Q: An arginine sits at the end of a helix, with more arginines crowded around it. That is the site on our target, a DUF4258 domain-containing protein from Betaproteobacteria, and the binder is an antibody Fv.

Target sequence: MSSYKSLSDFEVLQDVRALVRRNRIRFTVHAEERMAERGFDRSQVRDCLSSGFFVERPSLPNRNGVVEYKFNMQAVIDGDTMQVVASLRPDENVVVITVIDSN

Starting binder: VH: QVQLQQSGPGLVKPSQTLSLTCGISGDSVSNSQGQWNWLRQSPSRGLEWLGRTLRESKWFNDYAVSMKSRITINPDTSRNQFSLQLNSVTPEDTAVYYCARDGQGSSGSSGDYFAVWGRGTLVTVSS VL: QSVLTQPPSASGTPGQRVTISCSGSSSNIEGSEVNWYQQVPGKPPKLLIYYNSGRPSGVSDRFSGSKSGTSASLAISGLQSEDEADYYCEADDDSDFSLVFGGGTKLTVL

Structure prediction before any mutation:
Amino acid sequence: MSSYKSLSDFEVLQDVRALVRRNRIRFTVHAEERMAERGFDRSQVRDCLSSGFFVERPSLPNRNGVVEYKFNMQAVIDGDTMQVVASLRPDENVVVITVIDSN
Amino acid sequence: QVQLQQSGPGLVKPSQTLSLTCGISGDSVSNSQGQWNWLRQSPSRGLEWLGRTLRESKWFNDYAVSMKSRITINPDTSRNQFSLQLNSVTPEDTAVYYCARDGQGSSGSSGDYFAVWGRGTLVTVSS
Amino acid sequence: QSVLTQPPSASGTPGQRVTISCSGSSSNIEGSEVNWYQQVPGKPPKLLIYYNSGRPSGVSDRFSGSKSGTSASLAISGLQSEDEADYYCEADDDSDFSLVFGGGTKLTVL
């Protein structure tokens, strides 16, 4: 896996949105704890991933045999600005790492 | 208005490949708003989701982990249908097989639900 | 053996309210939405409740769903003889991205 073609920012966005549509999302224990603290549920996180935008360009792929993009996506959901920190394994899954209340 | 018509043989010998087809009317298999599923039901195992195919930017397949080594689901846009192939069957694969289309969820909702079902096909795996 | 646990049977008399439970875990019910299906013998399942509490067009408001923690419940008020059927709950399981069903509950109207 060490020599995979890297994805453009648009291709990363397309893959994230396709995986959300396919319900291929995991939440770490840490993410769930932060969501409870900040009053966000899984539906709101999915809305952010479906309609939001990257805060900055996704990170380059990891060469340790796993292709994984790290990204921060932001949206206004139910009147609150939220930022979702997550990782993408192309055509496999999205893992939500944490959420940030950017109000 | 969406209807699903199943076809395929009802008797398959052990170690052979089970093959079923689901025809679609009132929708397109390539409709990016739809997901095309196969499920089965038996007295011993109950209802089981096997996998699906869907069109977004490209074709995607999702398979149940227990089935992943043996299953293939293929769309056929020219015939507006999708198929199930299950390799190396055993009597444990005896079940009623269903095709199903998901429903449209509200924005940000998770989980699929099966809004339209085929009538079912009993497949018996026996010598 | 089913991932989601339902009572194998339930019963009531016409006009009563009956509830059917569905127990799961943090990897399925707690973190996703629960759907319910009604199955009359000899027919395929029919969608009854989607996303915990939604009703498709044509489904009576006598059927309602709810979810709390790792459990979900289907309630049928004003029980009628045509409600006699098998009822299944279903949810996503994010441990392996599968869809999982309950074992079903056979409802008898006495």
């Amino acid at each position: 896996m060490s020599s995979y073609k890297s994805l453009s920012d648009f291709e990363v966005l397309q893959d994230v949105r396709a995986l959300v549509r396919r319900n291929r999302i995991r939440f770490t224990v840490h993410a769930e704890e932060r969501m409870a603290e900040r009053g966000f549920d899984r539906s709101q996180v999915r809305d952010c991933l479906s309609s939001g935008f990257f805060v900055e360009r996704p990170s380059l792929p990891n060469r340790n045999g796993v292709v994984e993009y790290k990204f921060n996506m932001q949206a206004v959901i139910d009147g609150d600005t939220m930022q979702v920190v997550a990782s993408l394994r192309p055509d496999e899954n999205v893992v939500v790492i944490t959420v940030i209340d950017s109000n | 208005q969406v209807q699903l018509q199943q076809s395929g043989p009802g008797l398959v010998k052990p170690s052979q490949t089970l093959s079923l087809t689901c025809g679609i009317s009132g929708d397109s298999v390539s409709n990016s708003q739809g997901q095309w599923n196969w499920l089965r039901q038996s007295p011993s195992r109950g209802l089981e989701w096997l996998g699906r195919t869907l069109r977004e930017s490209k074709w995607f397949n999702d398979y149940a982990v227990s089935m992943k080594s043996r299953i293939t689901i293929n769309p056929d846009t020219s015939r507006n249908q999708f198929s199930l192939q299950l390799n190396s069957v055993t009597p444990e694969d005896t079940a009623v097989y269903y095709c199903a289309r998901d429903g449209q969820g509200s924005s940000g909702s998770s989980g699929d639900y099966f809004a339209v079902w085929g009538r079912g096909t009993l497949v018996t795996v026996s010598s | 053996q089913s991932v989601l646990t339902q009572p194998p049977s339930a019963s009531g008399t016409p006009g009563q309210r009956v509830t059917i439970s569905c127990s799961g875990s943090s990897s399925n019910i707690e973190g996703s939405e629960v759907n319910w299906y009604q199955q009359v013998p000899g027919k395929p399942p029919k969608l009854l409740i989607y996303y915990n509490s939604g009703r498709p067009s044509g489904v009576s408001d006598r059927f309602s769903g709810s979810k709390s923690g790792t459990s979900a419940s289907l309630a049928i008020s004003g029980l009628q003889s045509e409600d006699e059927a098998d009822y299944y709950c279903e949810a996503d399981d994010d441990s392996d991205f599968s869809l999982v069903f309950g074992g079903g509950t056979k409802l008898t109207v006495l």

How do they meet?

A: These structures and outcomes all come from prediction, and real binding may differ. Numbering is sequential along each chain; H: and L: mark the binder's heavy and light chains, and target residues have no prefix.

That arginine is Arg22. H:Leu54 and H:Phe60 lie against it, H:Arg52 hydrogen-bonds to its backbone, and H:Asp62 forms salt bridges with it and Arg24. The light chain reaches Asn23, the strand beyond it, and Arg42 on another helix.

Q: The first trial changes H:Arg52 to Gln and H:Phe60 to Trp, both in CDR-H2. What happens?

A: The modelled interface deteriorates. H:Arg52 bonds to the Arg22 backbone and H:Phe60 rests on Ala18, Arg22 and Asp91, but the edited binder cannot be placed reliably. Either the shorter glutamine or the bulkier tryptophan could be responsible. The start remains the working design.

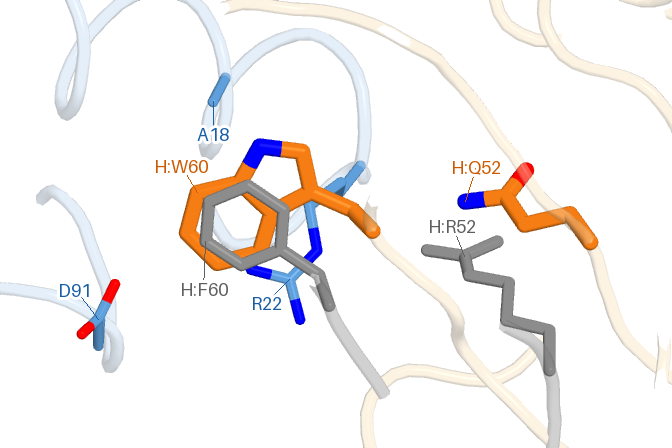
H:Phe60 to Trp and H:Arg52 to Gln near Ala18, Arg22 and Asp91, with old side chains gray, new ones orange and target residues blue. Here and below, any dashes link polar atoms that lie close in one sampled model; the discussion ignores those that don't recur across predictions.

Q: What about H:Ser107 to Phe in CDR-H3, with L:Asp92 to Ser in CDR-L3?

A: The prediction is essentially unchanged, and neither is kept. Position H:107 loses a marginal contact with Asp47. At L:92, the hydrogen bond to Asn23 fades to a light touch, while the L:Gly31 backbone gains a bond to Arg46, possibly compensating.

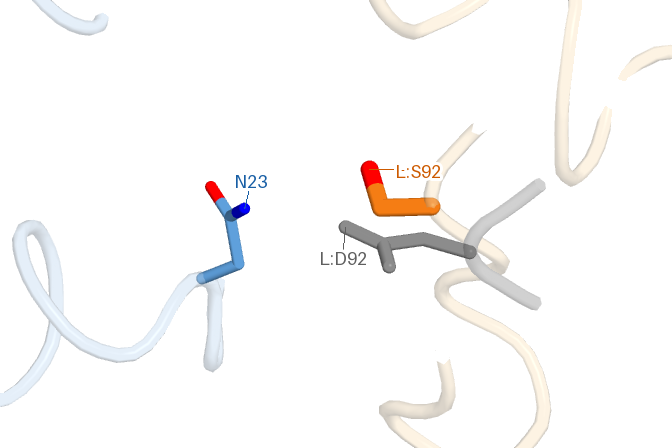
L:Asp92 to Ser beside Asn23.

Q: And L:Ser26 to Thr, in CDR-L1?

A: It makes no real difference to the model. Neither residue has a lasting contact with the target, so the added methyl has nothing there to act on. Serine stays.

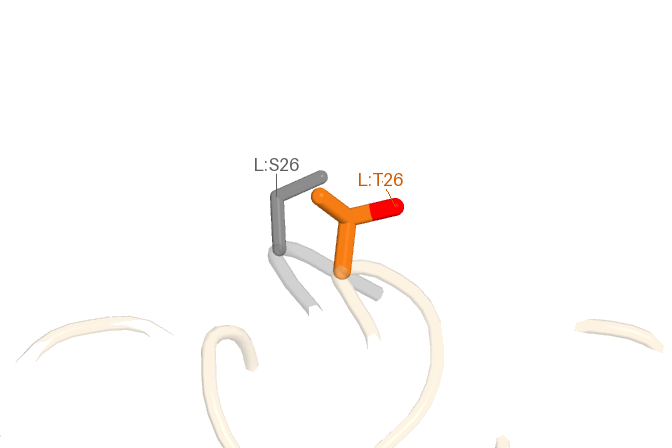
L:Ser26 to Thr, with no target residue near enough to draw.

Q: Suppose H:Arg52 goes to Asn and L:Gly31 to Gln?

A: That is predicted to destabilize the complex, and both are dropped. H:Arg52 originally bonds to the Arg22 backbone, and the L:Gly31 backbone to Arg42; now the binder's placement is uncertain. Shortening H:52 is a suspect again, though replacing glycine might also strain CDR-L1.

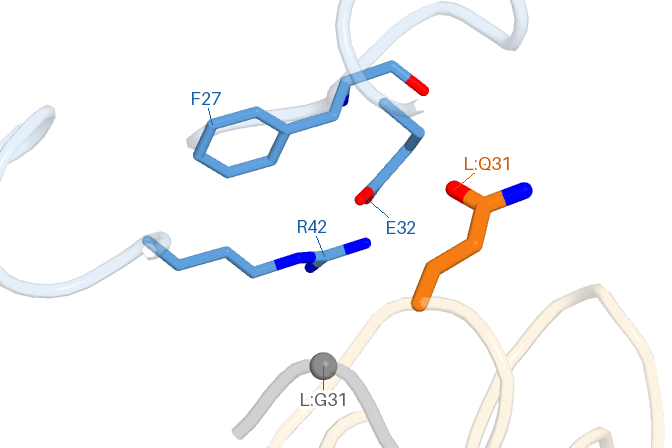
L:Gly31 to Gln near Phe27, Glu32 and Arg42.

Q: How does L:Asp92 to Asn fare alongside L:Ser98 to Glu?

A: The modelled interface improves, and both enter the working design. L:Asn92 keeps the aspartate's hydrogen bond to Asn23, while L:98 makes no stable target contact before or after. The contacts do not explain the gain. Moving a negative charge within CDR-L3 may matter, but neither edit can be credited alone.

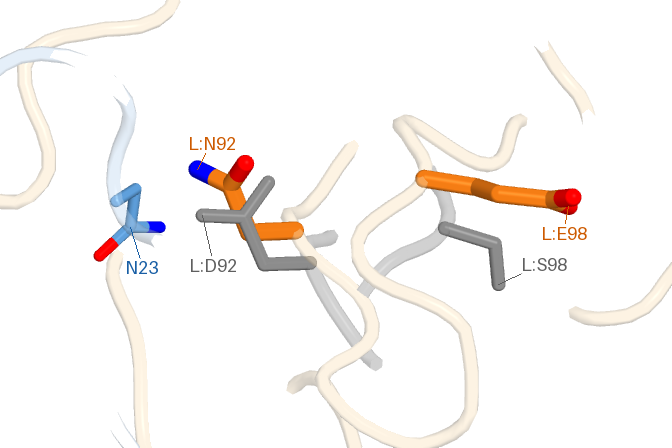
L:Asp92 to Asn and L:Ser98 to Glu, shown with Asn23.

Q: Back in CDR-H2, what of H:Ser57 to Phe with H:Phe60 to Tyr?

A: Together they are predicted to stabilize the complex, and both are carried forward. Serine only grazes Gln14, whereas H:Phe57 lies against Gln14 and Arg17, whose methylene groups offer a ring some nonpolar surface. H:Tyr60 retains the packing on Ala18 and Arg22. Broader coverage of this helix plausibly outweighs the loss of the salt bridge from L:Asp94 to Arg42.

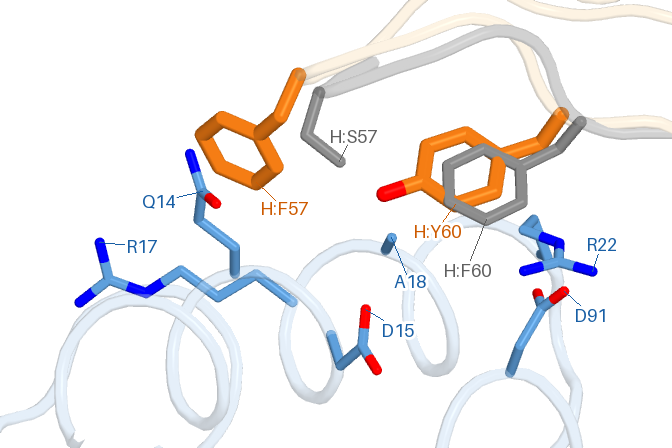
H:Phe60 to Tyr and H:Ser57 to Phe among Gln14, Asp15, Arg17, Ala18, Arg22 and Asp91.

Q: What follows from L:Phe97 to Trp, in CDR-L3?

A: The modelled interface deteriorates, so phenylalanine stays. Both rings cover Arg24, Ile25, Arg26 and Asn93. With tryptophan, however, L:Ser95 loses its backbone hydrogen bond to Arg26 and H:Gln35 no longer packs against Arg21. A new salt bridge from L:Glu33 to Arg46 is not enough. The larger ring may nudge its neighbors out of place.

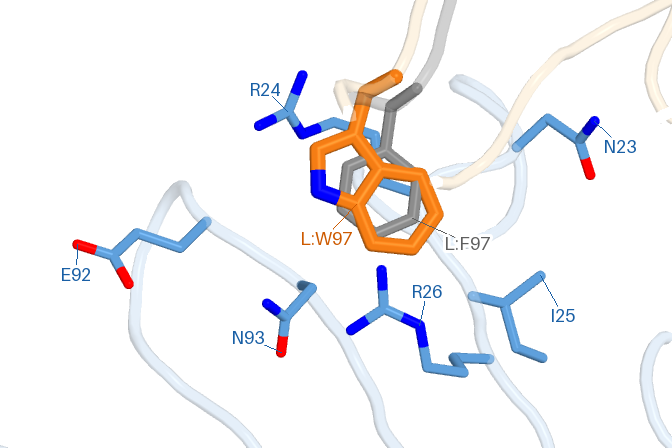
L:Phe97 to Trp against Asn23, Arg24, Ile25, Arg26, Glu92 and Asn93.

Q: Take H:Tyr60 to Leu, with H:Gly103 to Gln in CDR-H3.

A: This pair is predicted to destabilize the complex severely and is discarded. Leucine still meets Arg22 but gives up Ala18. H:Gln35 loses its hydrogen bond and packing at Arg21, and H:Phe57 leaves Arg17, although the L:Asp94 salt bridge returns. The missing ring may loosen the hold on the helix. Position H:103 stays clear of the target, but losing glycine could alter its loop.

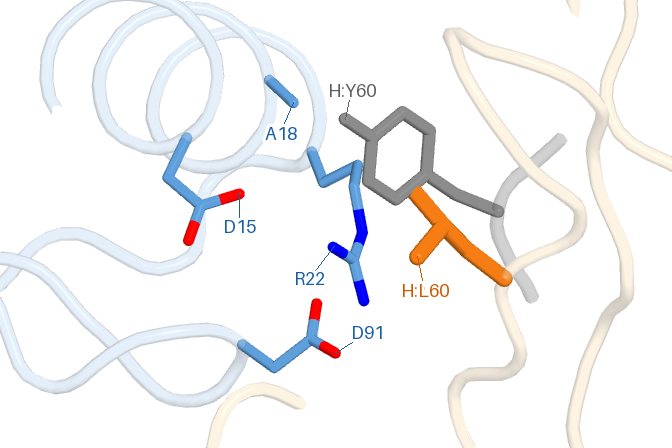
H:Tyr60 to Leu near Asp15, Ala18, Arg22 and Asp91.

Q: And H:Phe57 to Leu by itself?

A: The modelled interface deteriorates. Leucine keeps Gln14 but loses Arg17. Because this edit comes alone, it suggests that the ring's reach or flat face contributes something beyond hydrophobicity. The working design keeps phenylalanine.

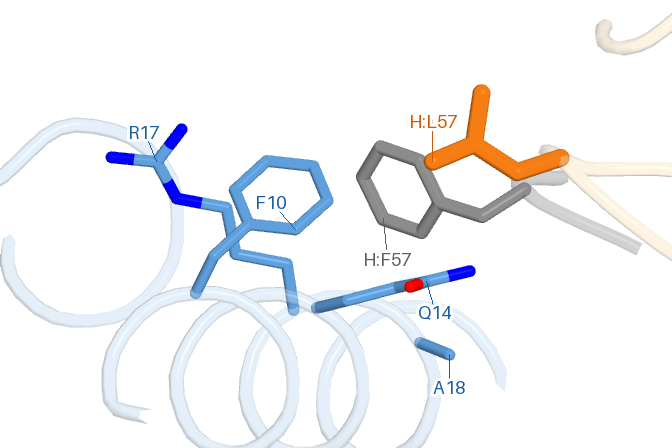
H:Phe57 to Leu near Phe10, Gln14, Arg17 and Ala18.

Q: What does L:Asn92 to Leu do?

A: The predicted complex holds about level. Asparagine packs against Asn23 and hydrogen-bonds to it, while leucine merely brushes it. That bond therefore seems dispensable, but leucine offers no advantage and is not adopted.

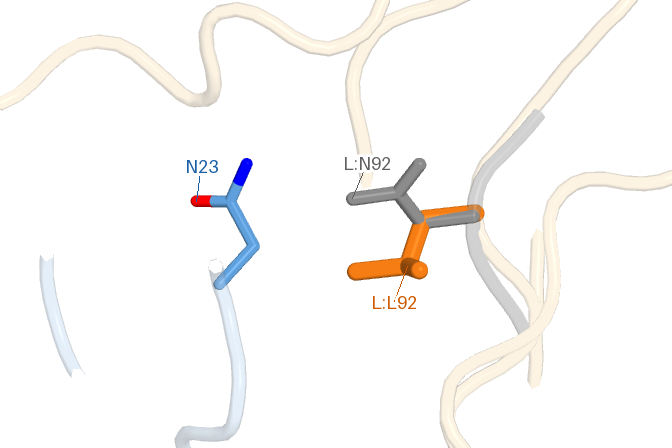
L:Asn92 to Leu beside Asn23.

Q: How about H:Tyr60 to Ala, with H:Gln104 to Asp in CDR-H3?

A: The modelled interface deteriorates sharply, and neither is kept. Alanine touches Arg22 but not Ala18, and H:Asp104 loses the glutamine's packing against Arg21 despite its complementary charge. H:Ser110 gains a hydrogen bond to Arg21, but H:Gln35 and H:Phe57 suffer the same losses as with leucine at H:60. The repetition points to the missing ring, though both trials include a second edit.

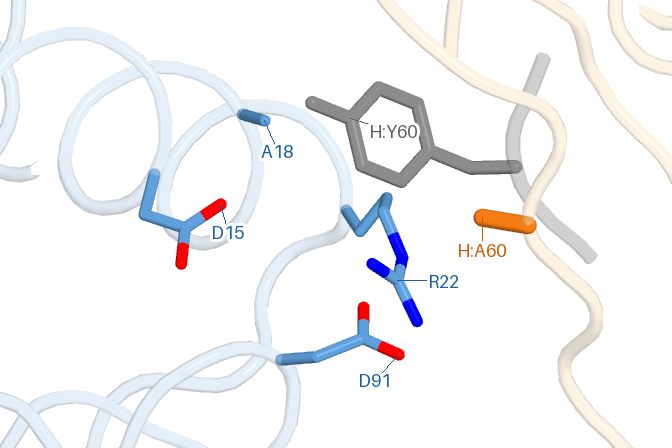
H:Tyr60 to Ala near Asp15, Ala18, Arg22 and Asp91.

Q: Consider H:Ser32 to Val in CDR-H1, together with H:Gln104 to Phe.

A: They are predicted to destabilize the complex, so both are set aside. Valine preserves the backbone hydrogen bond from H:32 to Arg21. Phenylalanine, like aspartate, fails to keep the glutamine's contact with Arg21, and H:Phe57 slips off Arg17. Glutamine may simply fit best at H:104, though valine could share the blame.

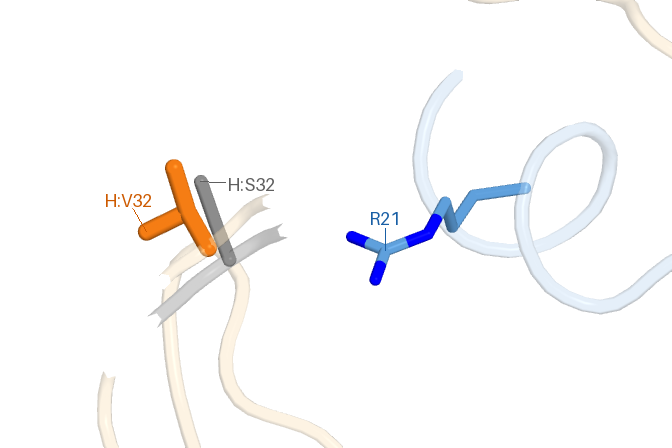
H:Ser32 to Val beside Arg21.

Q: What comes of L:Asn92 to Trp?

A: The modelled interface improves, and tryptophan joins the working design. Like asparagine, it packs against Asn23, but its hydrogen bond goes to that residue's backbone. H:Ser110 also settles against Arg46, and L:Asp94 regains its salt bridge to Arg42. Tryptophan combines a broad face with an NH donor, which may give it a fit that the smaller residues lack.

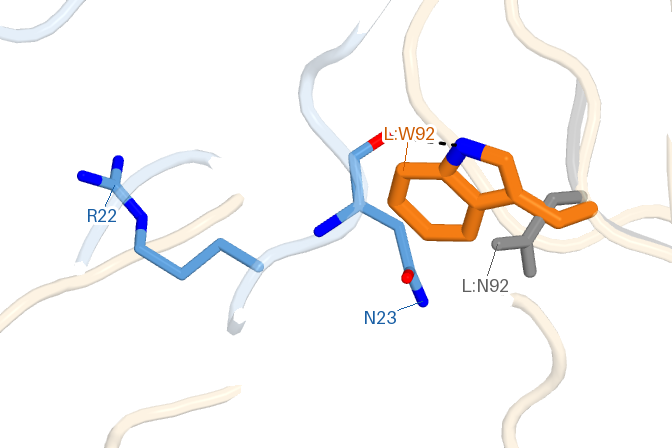
L:Asn92 to Trp near Arg22 and Asn23.

Q: And H:Ser32 to Asn?

A: Predicted stability hardly moves, so serine stays. The bond to Arg21 survives, as it does with valine, presumably because it uses the binder's main chain. H:Arg55 adds a backbone hydrogen bond to Arg21 without evident benefit.

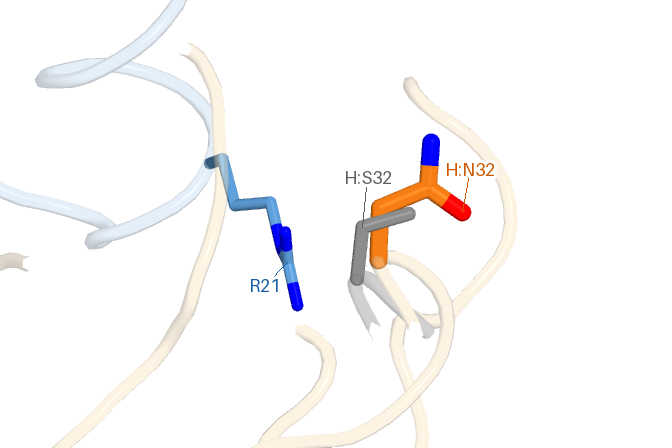
H:Ser32 to Asn beside Arg21.

Q: What happens with H:Arg52 to Tyr and H:Glu56 to Ile, both in CDR-H2?

A: The pair is predicted to destabilize the complex and is not retained. The binder adopts a different pose. Instead of arginine's bond to the Arg22 backbone, H:Tyr52 bonds to Arg24 and Asn93 and leans on Arg24. The H:Glu56 salt bridge with Arg21 gives way to isoleucine packing on Asp15, Ala18 and Leu19. The original polar contacts may set the binder's orientation, but their roles cannot be separated here.

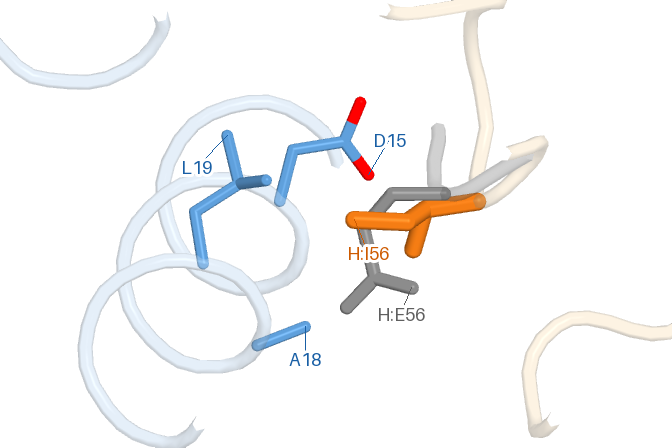
H:Glu56 to Ile near Asp15, Ala18 and Leu19, with the earlier binder superimposed on the new pose.

Q: In CDR-H3, what about H:Ser109 to Asp and H:Asp112 to Asn?

A: The modelled interface is about as good as before, and the edits are left out. Faint contacts vanish, from H:109 to Asn23 and Arg46 and from H:112 to Asn23, and H:Ser110 lifts off Arg46. These peripheral contacts appear to matter little, and the new aspartate forms no salt bridge with the target.

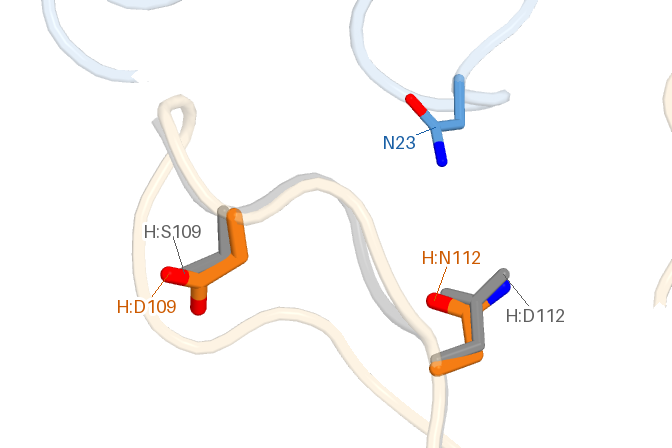
H:Ser109 to Asp and H:Asp112 to Asn near Asn23.

Q: And H:Arg55 to Ile in CDR-H2, with H:Gly111 to Tyr in CDR-H3?

A: No appreciable change is predicted, and the working design stands. Both residues at H:55 only skim Arg21. Position H:111 trades a slight contact with Asn23 for one with Ser43, and H:Gly108 loses its backbone bond to Asp47. The ring seems tolerated but finds little to cover.

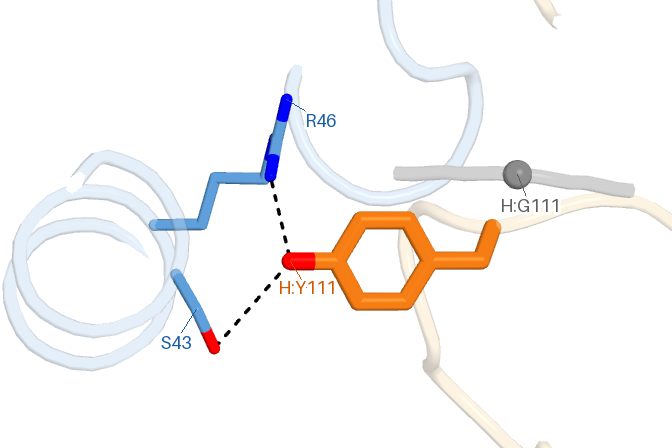
H:Gly111 to Tyr near Ser43 and Arg46.

Q: Which design comes out best overall?

A: The one from the L:Asn92 to Trp trial. Relative to the start, it carries H:Ser57 to Phe, H:Phe60 to Tyr, L:Asp92 to Trp and L:Ser98 to Glu. It is predicted to form a much more stable complex, with moderate confidence in the interface.

Final binder: VH: QVQLQQSGPGLVKPSQTLSLTCGISGDSVSNSQGQWNWLRQSPSRGLEWLGRTLREFKWYNDYAVSMKSRITINPDTSRNQFSLQLNSVTPEDTAVYYCARDGQGSSGSSGDYFAVWGRGTLVTVSS VL: QSVLTQPPSASGTPGQRVTISCSGSSSNIEGSEVNWYQQVPGKPPKLLIYYNSGRPSGVSDRFSGSKSGTSASLAISGLQSEDEADYYCEAWDDSDFELVFGGGTKLTVL

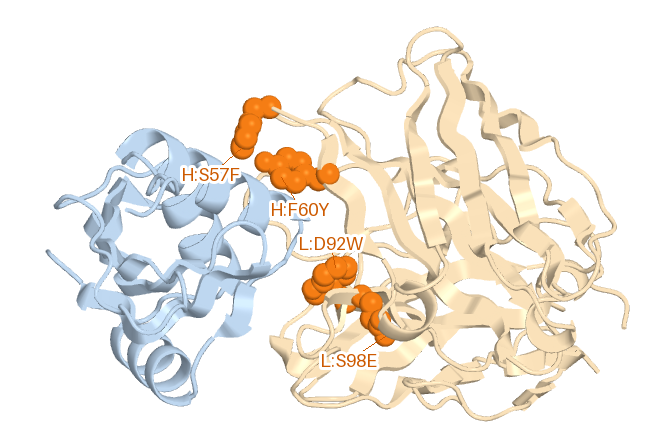
The whole final complex, with the target pale blue, the binder pale orange and side chains that differ from the start as orange spheres.

Q: So what does this target want from a binder?

A: The predictions favor aromatic rings along the helix leading to Arg22: tyrosine at H:60 over Ala18 and Arg22, and phenylalanine at H:57 against Gln14. In the light chain they favor tryptophan at L:92, packing on Asn23 and bonding to its backbone, and phenylalanine at L:97 across Arg24 to Arg26 and Asn93.

Polar contacts frame those rings. H:Arg52 bonds to the Arg22 backbone, and every trial replacing it fares worse, though always with another edit. Acidic residues meet the target's arginines: H:Glu56 with Arg21, H:Asp62 with Arg22 and Arg24, and L:Asp94 with Arg42.

The predictions argue against trading the H:57 ring for leucine or enlarging L:97 and, less directly, against removing the H:60 ring or replacing H:Gln104. Bulk or negative charge added at the edge of CDR-H3, where it finds no firm partner, brings no expected gain.